Q: How does a binder grip a site made of glycine-containing loops, scattered charges and a few hydrophobic side chains? That is the problem posed by this cupin domain protein from Streptomyces.

The target sequence is: MRAVTRTDVPVEIEGDGVELRMQDIGGDTDVAFVRLPKGANMGPVLKAEPDGLCQVPHWGYMFKGRLLMHTREGDTTYEAGEAFYWAPGHVPEALEDCEYVDFSPRKEFEEVIGHIKANLG

The starting design, a helical minibinder of 86 residues, is: SDRDDLRANARNLLFLVSLAAKTPEGRRVYRRLKAAARRVLAGNDDAVDELEDLMDRARDLARKSVVGDDIAELVEKIKEILRANQ

A model of the two together, with the target as the first chain:
């Protein structure tokens, strides 16, 4: 059984106010703490993924802001105070400064993060 | 609005440049680009030429990056917004 705070979790991706912190939380699950400043769009860093979309399911909670989620089926917004499920096939874009936490299958999420880092590298 | 569009596109440009700019030269370009963008967004029109020069440098430095085409597209979009507001 584990509990972590955002600052306990190492940064995996960062740039110009975008920050993704991720680590194993147990149960074959990674926790990620994400900050996306207004206007940040993750599409370009995910373009090598199938359909140009993140295929890892996320379960989480929005602490702050308004987020536009792009999917094959269309766009949906998520706001502060909402718990969410993001099915495979999504790309976030921050309409306001956003902060959220999500939980995802560990191996799959680490693979996507690894792809993002390799594509930037 | 055009100001909101400029802010969003500049944010995305700065994000991608910050990720692609792994060399000391790239990091210097990123810092200067961020400063110039902030001045332009604050209404300082005399920073527009510097912003455009720095965007061209960032595009050239990132040309071989996998996000290089995305950077180039953002540079052109920002230039279009800047022209429309002159």
């Amino acid at each position: 059984m584990r509990a972590v705070t955002r600052t306990d979790v190492p940064v995996e991706i960062e740039g110009d106010g975008v920050e993704l912190r991720m680590q194993d939380i147990g149960g074959d699950t990674d926790v990620a703490f994400v900050r996306l400043p207004k206007g940040a769009n993750m599409g370009p860093v995910l373009k090598a993924e199938p359909d140009g979309l993140c295929q890892v399911p996320h379960w989480g909670y929005m602490f702050k802001g308004r987020l536009l989620m792009h999917t094959r089926e269309g766009d949906t917004t998520y706001e502060a105070g909402e718990a969410f499920y993001w099915a495979p096939g999504h790309v976030p874009e921050a309409l306001e400064d956003c902060e959220y936490v999500d939980f995802s299958p560990r191996k799959e999420f680490e693979e996507v993060i690894g792809h993002i880092k390799a594509n930037l590298g | 609005s055009d100001r909101d569009d400029l802010r969003a596109n500049a944010r995305n440009l700065l994000f991608l440049v910050s990720l692609a700019a792994k060399t000391p030269e790239g990091r210097r370009v990123y810092r200067r680009l961020k400063a110039a963008a902030r001045r332009v967004l604050a209404g300082n029109d005399d920073a527009v030429d510097e912003l455009e020069d720095l965007m061209d440098r960032a595009r050239d430095l990132a040309r071989k990056s996998v996000v290089g085409d995305d950077i180039a597209e953002l540079v052109e979009k920002i230039k279009e917004i800047l022209r429309a507001n002159q």

A: It has to cover the nonpolar patches while supplying partners for the polar groups it takes away from water. Every structure and every verdict on binding here is computed, not measured.

Q: What does A8S/V67S do, in the binder's first and fourth helices?

A: It is predicted to impair binding greatly. In the starting design, A8 grazes target G39 and V67 rests against target L120. With both serines, the binder cannot be placed reliably. A hydroxyl is probably a poor partner for leucine, but neither substitution is tested alone. The starting design remains the running best.

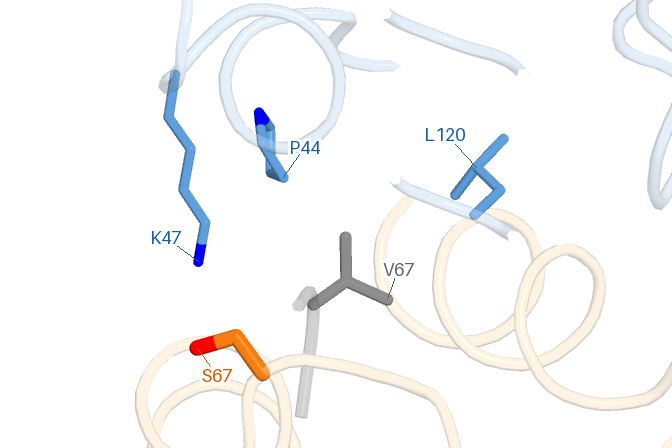
V67S, laid onto the earlier pose near target P44, K47 and L120, with the old side chain gray, the new one orange and target residues blue. Dashes in these pictures mark polar contacts in a single prediction; the text follows the consensus of the predictions, so the two can differ.

Q: What about E52F/V66I, in helix 3 and the loop after it?

A: This pair is predicted to improve binding, and both substitutions enter the running best. Position 52 has no lasting contact with the target as either residue. I66, like the valine, hydrogen bonds through its backbone to target K47 and leans on N119. Elsewhere, binder F15 loses touch with target V45, and binder V67 with target L120. The contacts do not explain the gain.

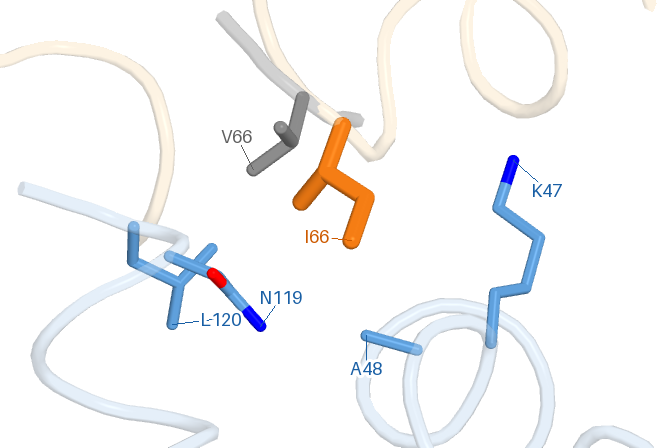
V66I beside target K47, A48, N119 and L120.

Q: How does L16M fare in helix 1?

A: The prediction is impaired binding, so leucine stays. Both side chains lie against target P44. The more flexible methionine may pay more to settle on the proline ring, though the contact itself is retained.

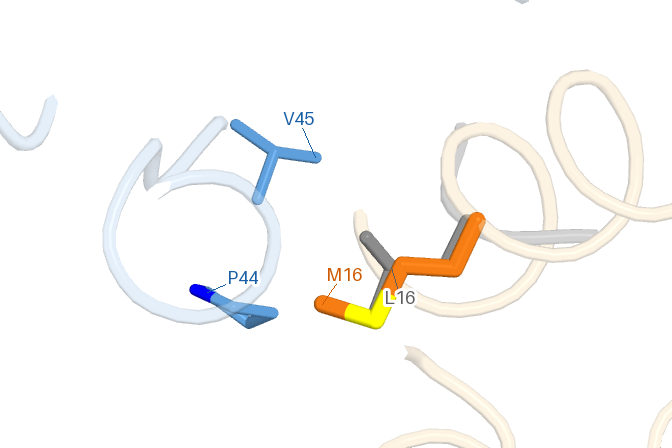
L16M with target P44 and V45.

Q: And F15H/D70S, in helices 1 and 4?

A: Together they are predicted to impair binding, and are dropped. Binder F15 originally covers target G15, V18 and M42, while D70 touches target P44 and forms a salt bridge with K47. The new design sits differently: H15 meets target K38, and S70 touches target A40 and hydrogen bonds to the backbone of N41. Giving up a hydrophobic contact and a charge pair at once plausibly unseats the old pose.

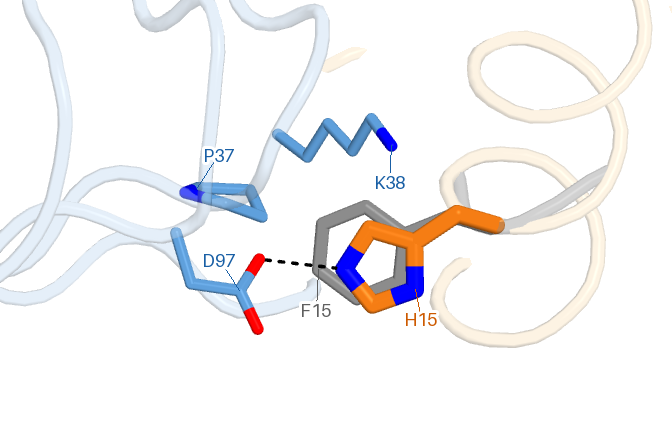
F15H, with the old binder laid onto the new pose, near target P37, K38 and D97.

Q: What happens with I66K in the loop?

A: Binding is predicted to be impaired, and I66 is kept. The lysine still touches target N119 and hydrogen bonds to it, but the backbone hydrogen bond to target K47 disappears. A positive charge may be unwelcome so near that lysine.

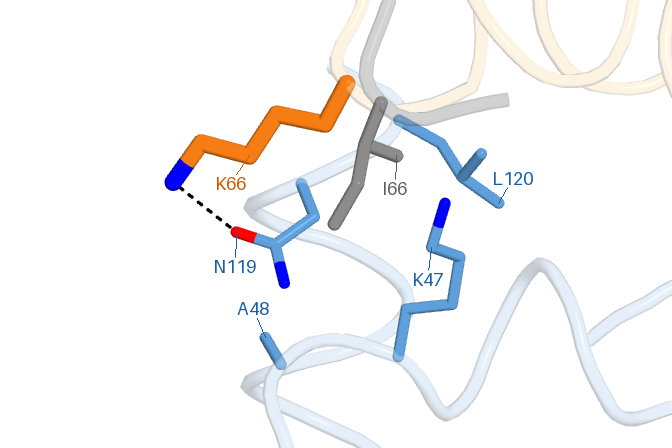
I66K among target K47, A48, N119 and L120.

Q: What comes of Y30R/D70E, in helices 2 and 4?

A: A large impairment of binding is predicted. In the running best, Y30 lies against target D16 and hydrogen bonds to it, and D70 pairs with target K47. Arginine and glutamate have suitable charges for those partners, yet no dependable pose emerges. Shape and reach may matter as well as charge, though the effects of the two substitutions cannot be separated.

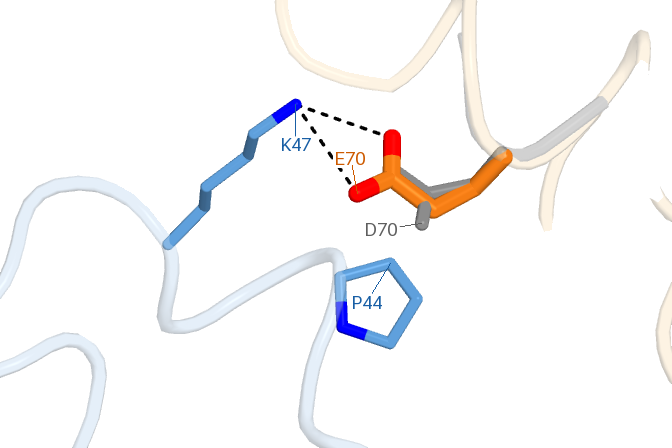
D70E next to target P44 and K47.

Q: What is the result of S18H in helix 1?

A: Predicted binding is about the same, so serine stays. S18 sits against target G15, whereas histidine only brushes E14, G15 and D16. Binder F15 gains contacts with target I13 and D16, and binder V67 regains target L120. However, binder R11 loses its bonds to target D16, and I66 its hydrogen bond to target K47. These changes may roughly cancel.

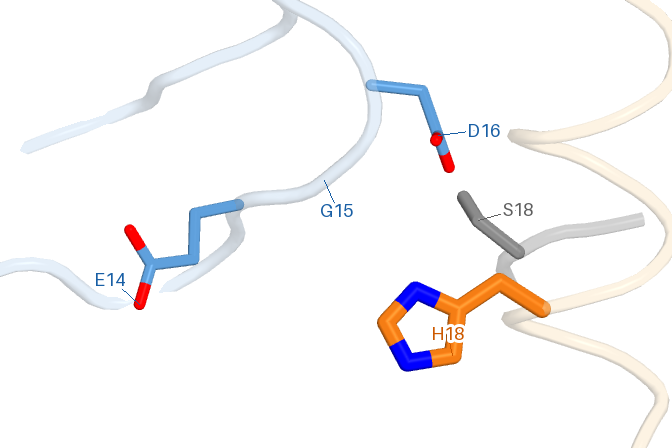
S18H alongside target E14, G15 and D16.

Q: What about the charge reversal R39E in helix 2?

A: It leaves predicted binding essentially unchanged and is not adopted. Neither side chain engages the target steadily, which probably explains the indifference to charge.

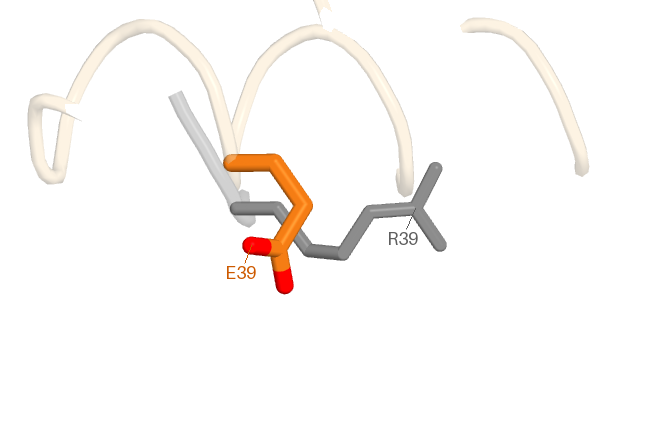
R39E, with no target residue near enough to draw.

Q: And L19P in helix 1?

A: That is predicted to impair binding severely. L19 makes a hydrophobic contact with target L120, and the proline design has no trustworthy placement. Proline lacks both leucine's reach and the amide hydrogen a helix uses, so it may distort the helix that carries much of the interface.

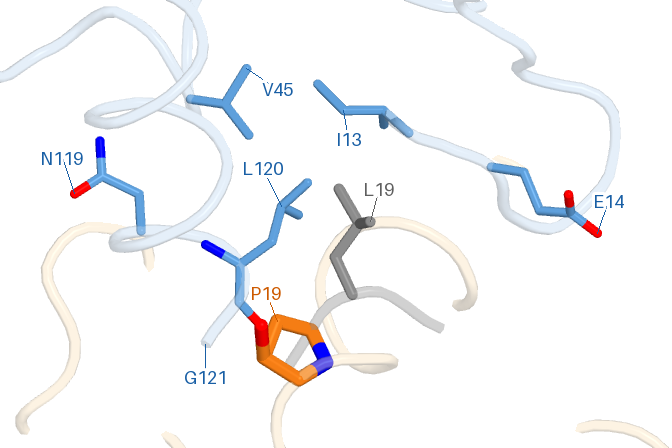
L19P with target residues including I13, E14, V45 and L120.

Q: How does R11Y/N12W turn out, also in helix 1?

A: The pair is predicted to impair binding greatly. In the running best, R11 forms a salt bridge with target D16, hydrogen bonds to its backbone and touches target P37, while N12 lightly meets target G39, A40 and N41. With both aromatics, no reliable pose remains. They may crowd this surface, but neither can be blamed alone.

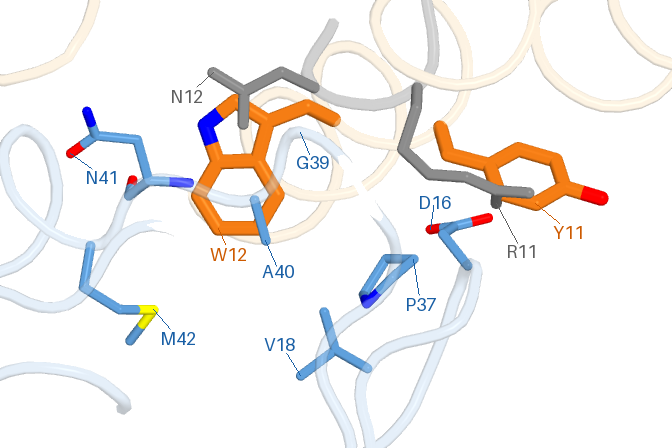
R11Y/N12W near target D16, P37, G39, A40 and N41.

Q: What does F15V do in the same helix?

A: It is predicted to improve binding greatly, and joins E52F/V66I in the running best. Phenylalanine touches target G15, V18 and M42, while valine keeps only V18. Around it, though, binder S18 gains a hydrogen bond to the backbone of target D16, L19 reaches target G15, and S65 hydrogen bonds to the backbone of target L120. Binder R11 gives up target D16 and P37. The likely reading is that a smaller nonpolar side chain lets the binder settle into a fit worth more than the lost salt bridge.

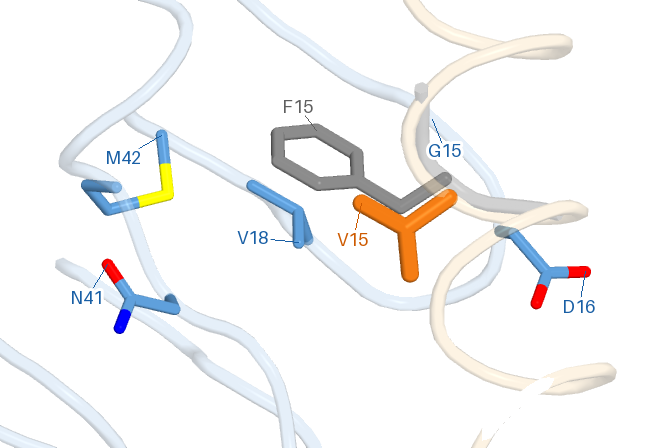
F15V with target G15, D16, V18, N41 and M42.

Q: How does I66S fare in the loop?

A: Predicted binding is sharply impaired. In the running best, I66 now nestles among target K47, A48, N119 and L120. Serine keeps the backbone hydrogen bonds to K47 and N119 and adds another to N119, but lies against N119 alone. Binder S65 also loses its bond to target L120, while R11 returns to target D16 and P37. An extra hydrogen bond apparently cannot replace isoleucine's nonpolar bulk.

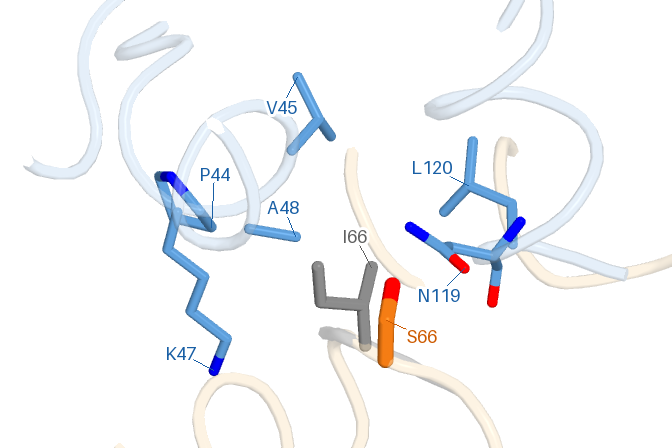
I66S with target residues including K47, A48, N119 and L120.

Q: What about A10L/V15F, both in helix 1?

A: The pair is predicted to impair binding heavily. Position 10 has no lasting hold on the target either way. F15 again covers target G15, V18 and M42, and binder R11 recovers its old partners, but the contacts that binder S18, L19 and S65 gained with valine vanish. That reversal points to the phenylalanine, although A10L may contribute.

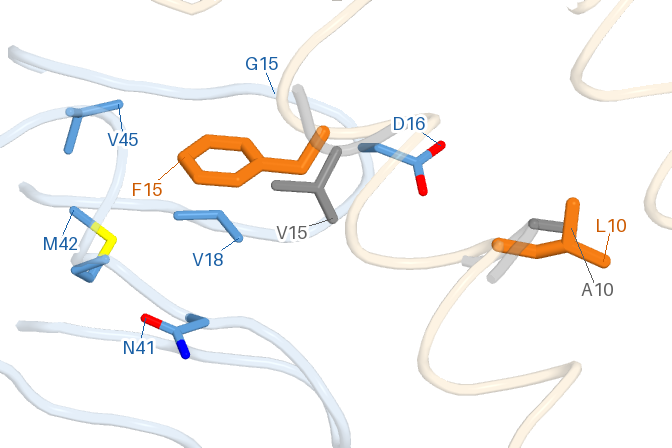
A10L/V15F near target G15, D16, V18 and M42.

Q: And S18K?

A: A large impairment is the prediction. Lysine lies against target G15 and D16 as serine does, but lacks the hydrogen bond to the D16 backbone. A short hydroxyl seems suited to this spot. Histidine may have been tolerated earlier because S18 did not yet make that bond.

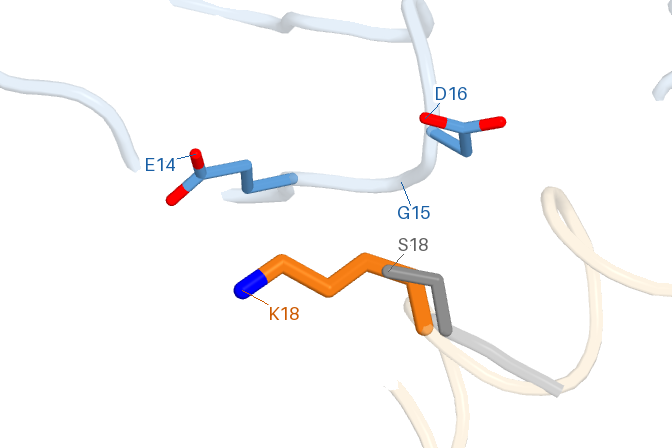
S18K beside target E14, G15 and D16.

Q: What if it comes with a helix 4 substitution, as S18K/E76R?

A: This design is also predicted to impair binding greatly. K18 now forms a salt bridge with target E14, but still lacks the bond to the D16 backbone. Position 76 has no stable target contact before or after. Binder V15 gains target D16, while L16 loses target P44. The new charge pair does not appear to cover the losses.

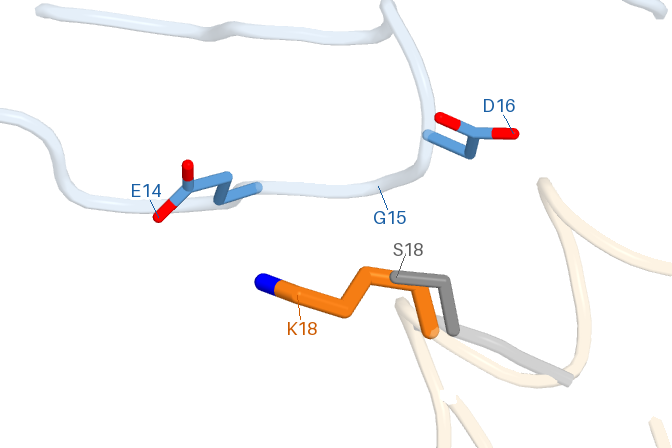
S18K in the paired design, with target E14, G15 and D16.

Q: What follows from V15F/A20T in helix 1?

A: Binding is predicted to be much impaired. F15 spreads over target G15, V18, M42 and V45, and T20 loses alanine's faint touch on target L120. Once more, binder R11 regains its contacts while S18, L19 and S65 lose their newer ones. Seeing this pattern with a different companion substitution strengthens the suspicion against phenylalanine.

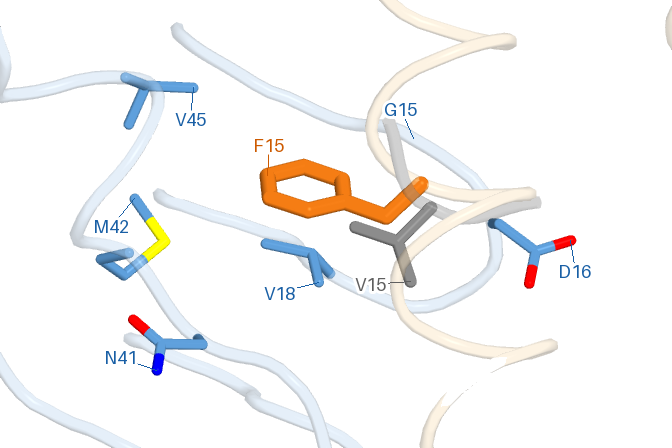
V15F with target residues including G15, V18, M42 and V45.

Q: How about A84R, near the end of helix 4?

A: It makes no appreciable difference to predicted binding, and alanine stays. Neither residue holds a contact with the target.

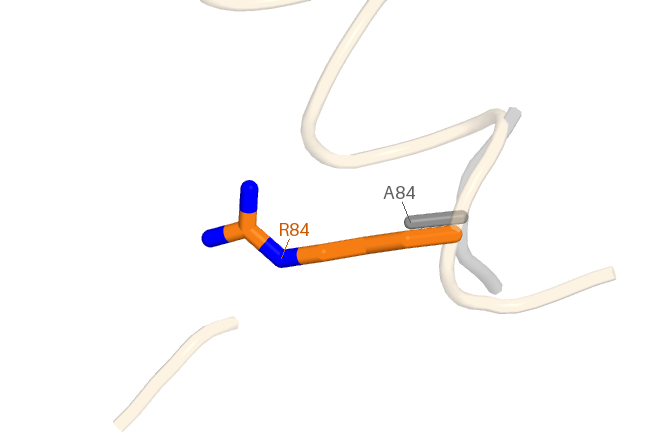
A84R, with no target residue within drawing range.

Q: What does I66K do now that the binder carries V15?

A: Here it is predicted to impair binding greatly, a larger setback than before. Isoleucine contacts target K47, A48, N119 and L120, and with lysine no convincing pose is found. The more enclosed position may leave less room for a long, charged side chain.

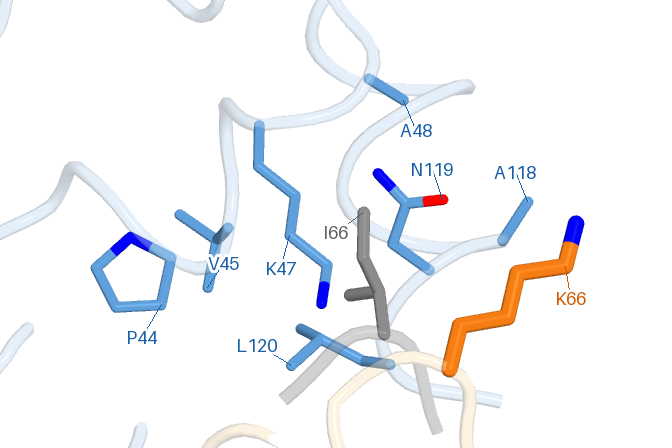
I66K with target residues including K47, A48, N119 and L120.

Q: And A20L in helix 1?

A: The prediction is strongly impaired binding. Leucine presses on target L120, which alanine only skims. Yet binder L19 loses target G15, S65 loses its bond to target L120, and I66 loses its backbone bond to target N119, while R11 returns to target D16 and P37. The added bulk seems to push the binder back toward its earlier fit.

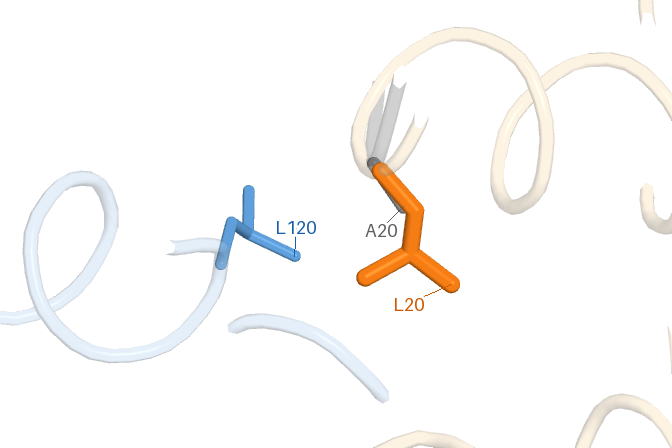
A20L next to target L120.

Q: Which design is best overall?

A: The one carrying F15V/E52F/V66I, which is predicted to bind far better than the start and has a confidently modelled interface.

Its sequence is: SDRDDLRANARNLLVLVSLAAKTPEGRRVYRRLKAAARRVLAGNDDAVDELFDLMDRARDLARKSIVGDDIAELVEKIKEILRANQ

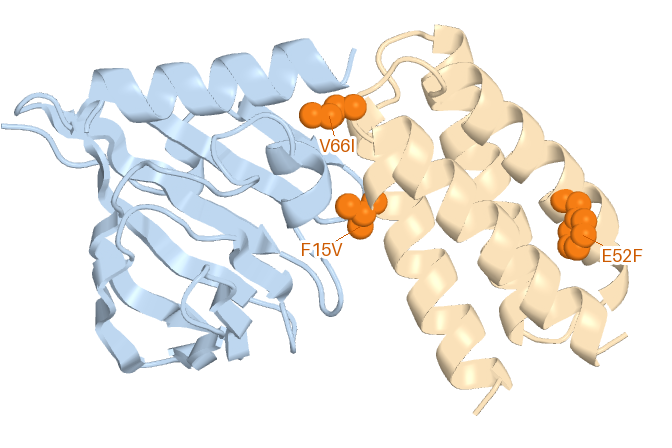
The whole complex, with the target pale blue, the binder pale orange and the side chains of F15V/E52F/V66I as orange spheres.

Q: So what does this target want from a binder?

A: The predictions favor a small hydrophobic residue at binder position 15 against target V18, with leucine at 16 on target P44 and at 19 on target E14, G15 and L120. Target D16 is surrounded by binder L14, the hydrogen bonds of S18 and Y30, and a salt bridge from K34. Across the site, they favor isoleucine at 66 among target K47, A48, N119 and L120, supported by binder S65 and V67, and by D70 paired with target K47. They disfavor bulk at 15 and 20, lysine at 18, proline at 19, and serine or lysine at 66.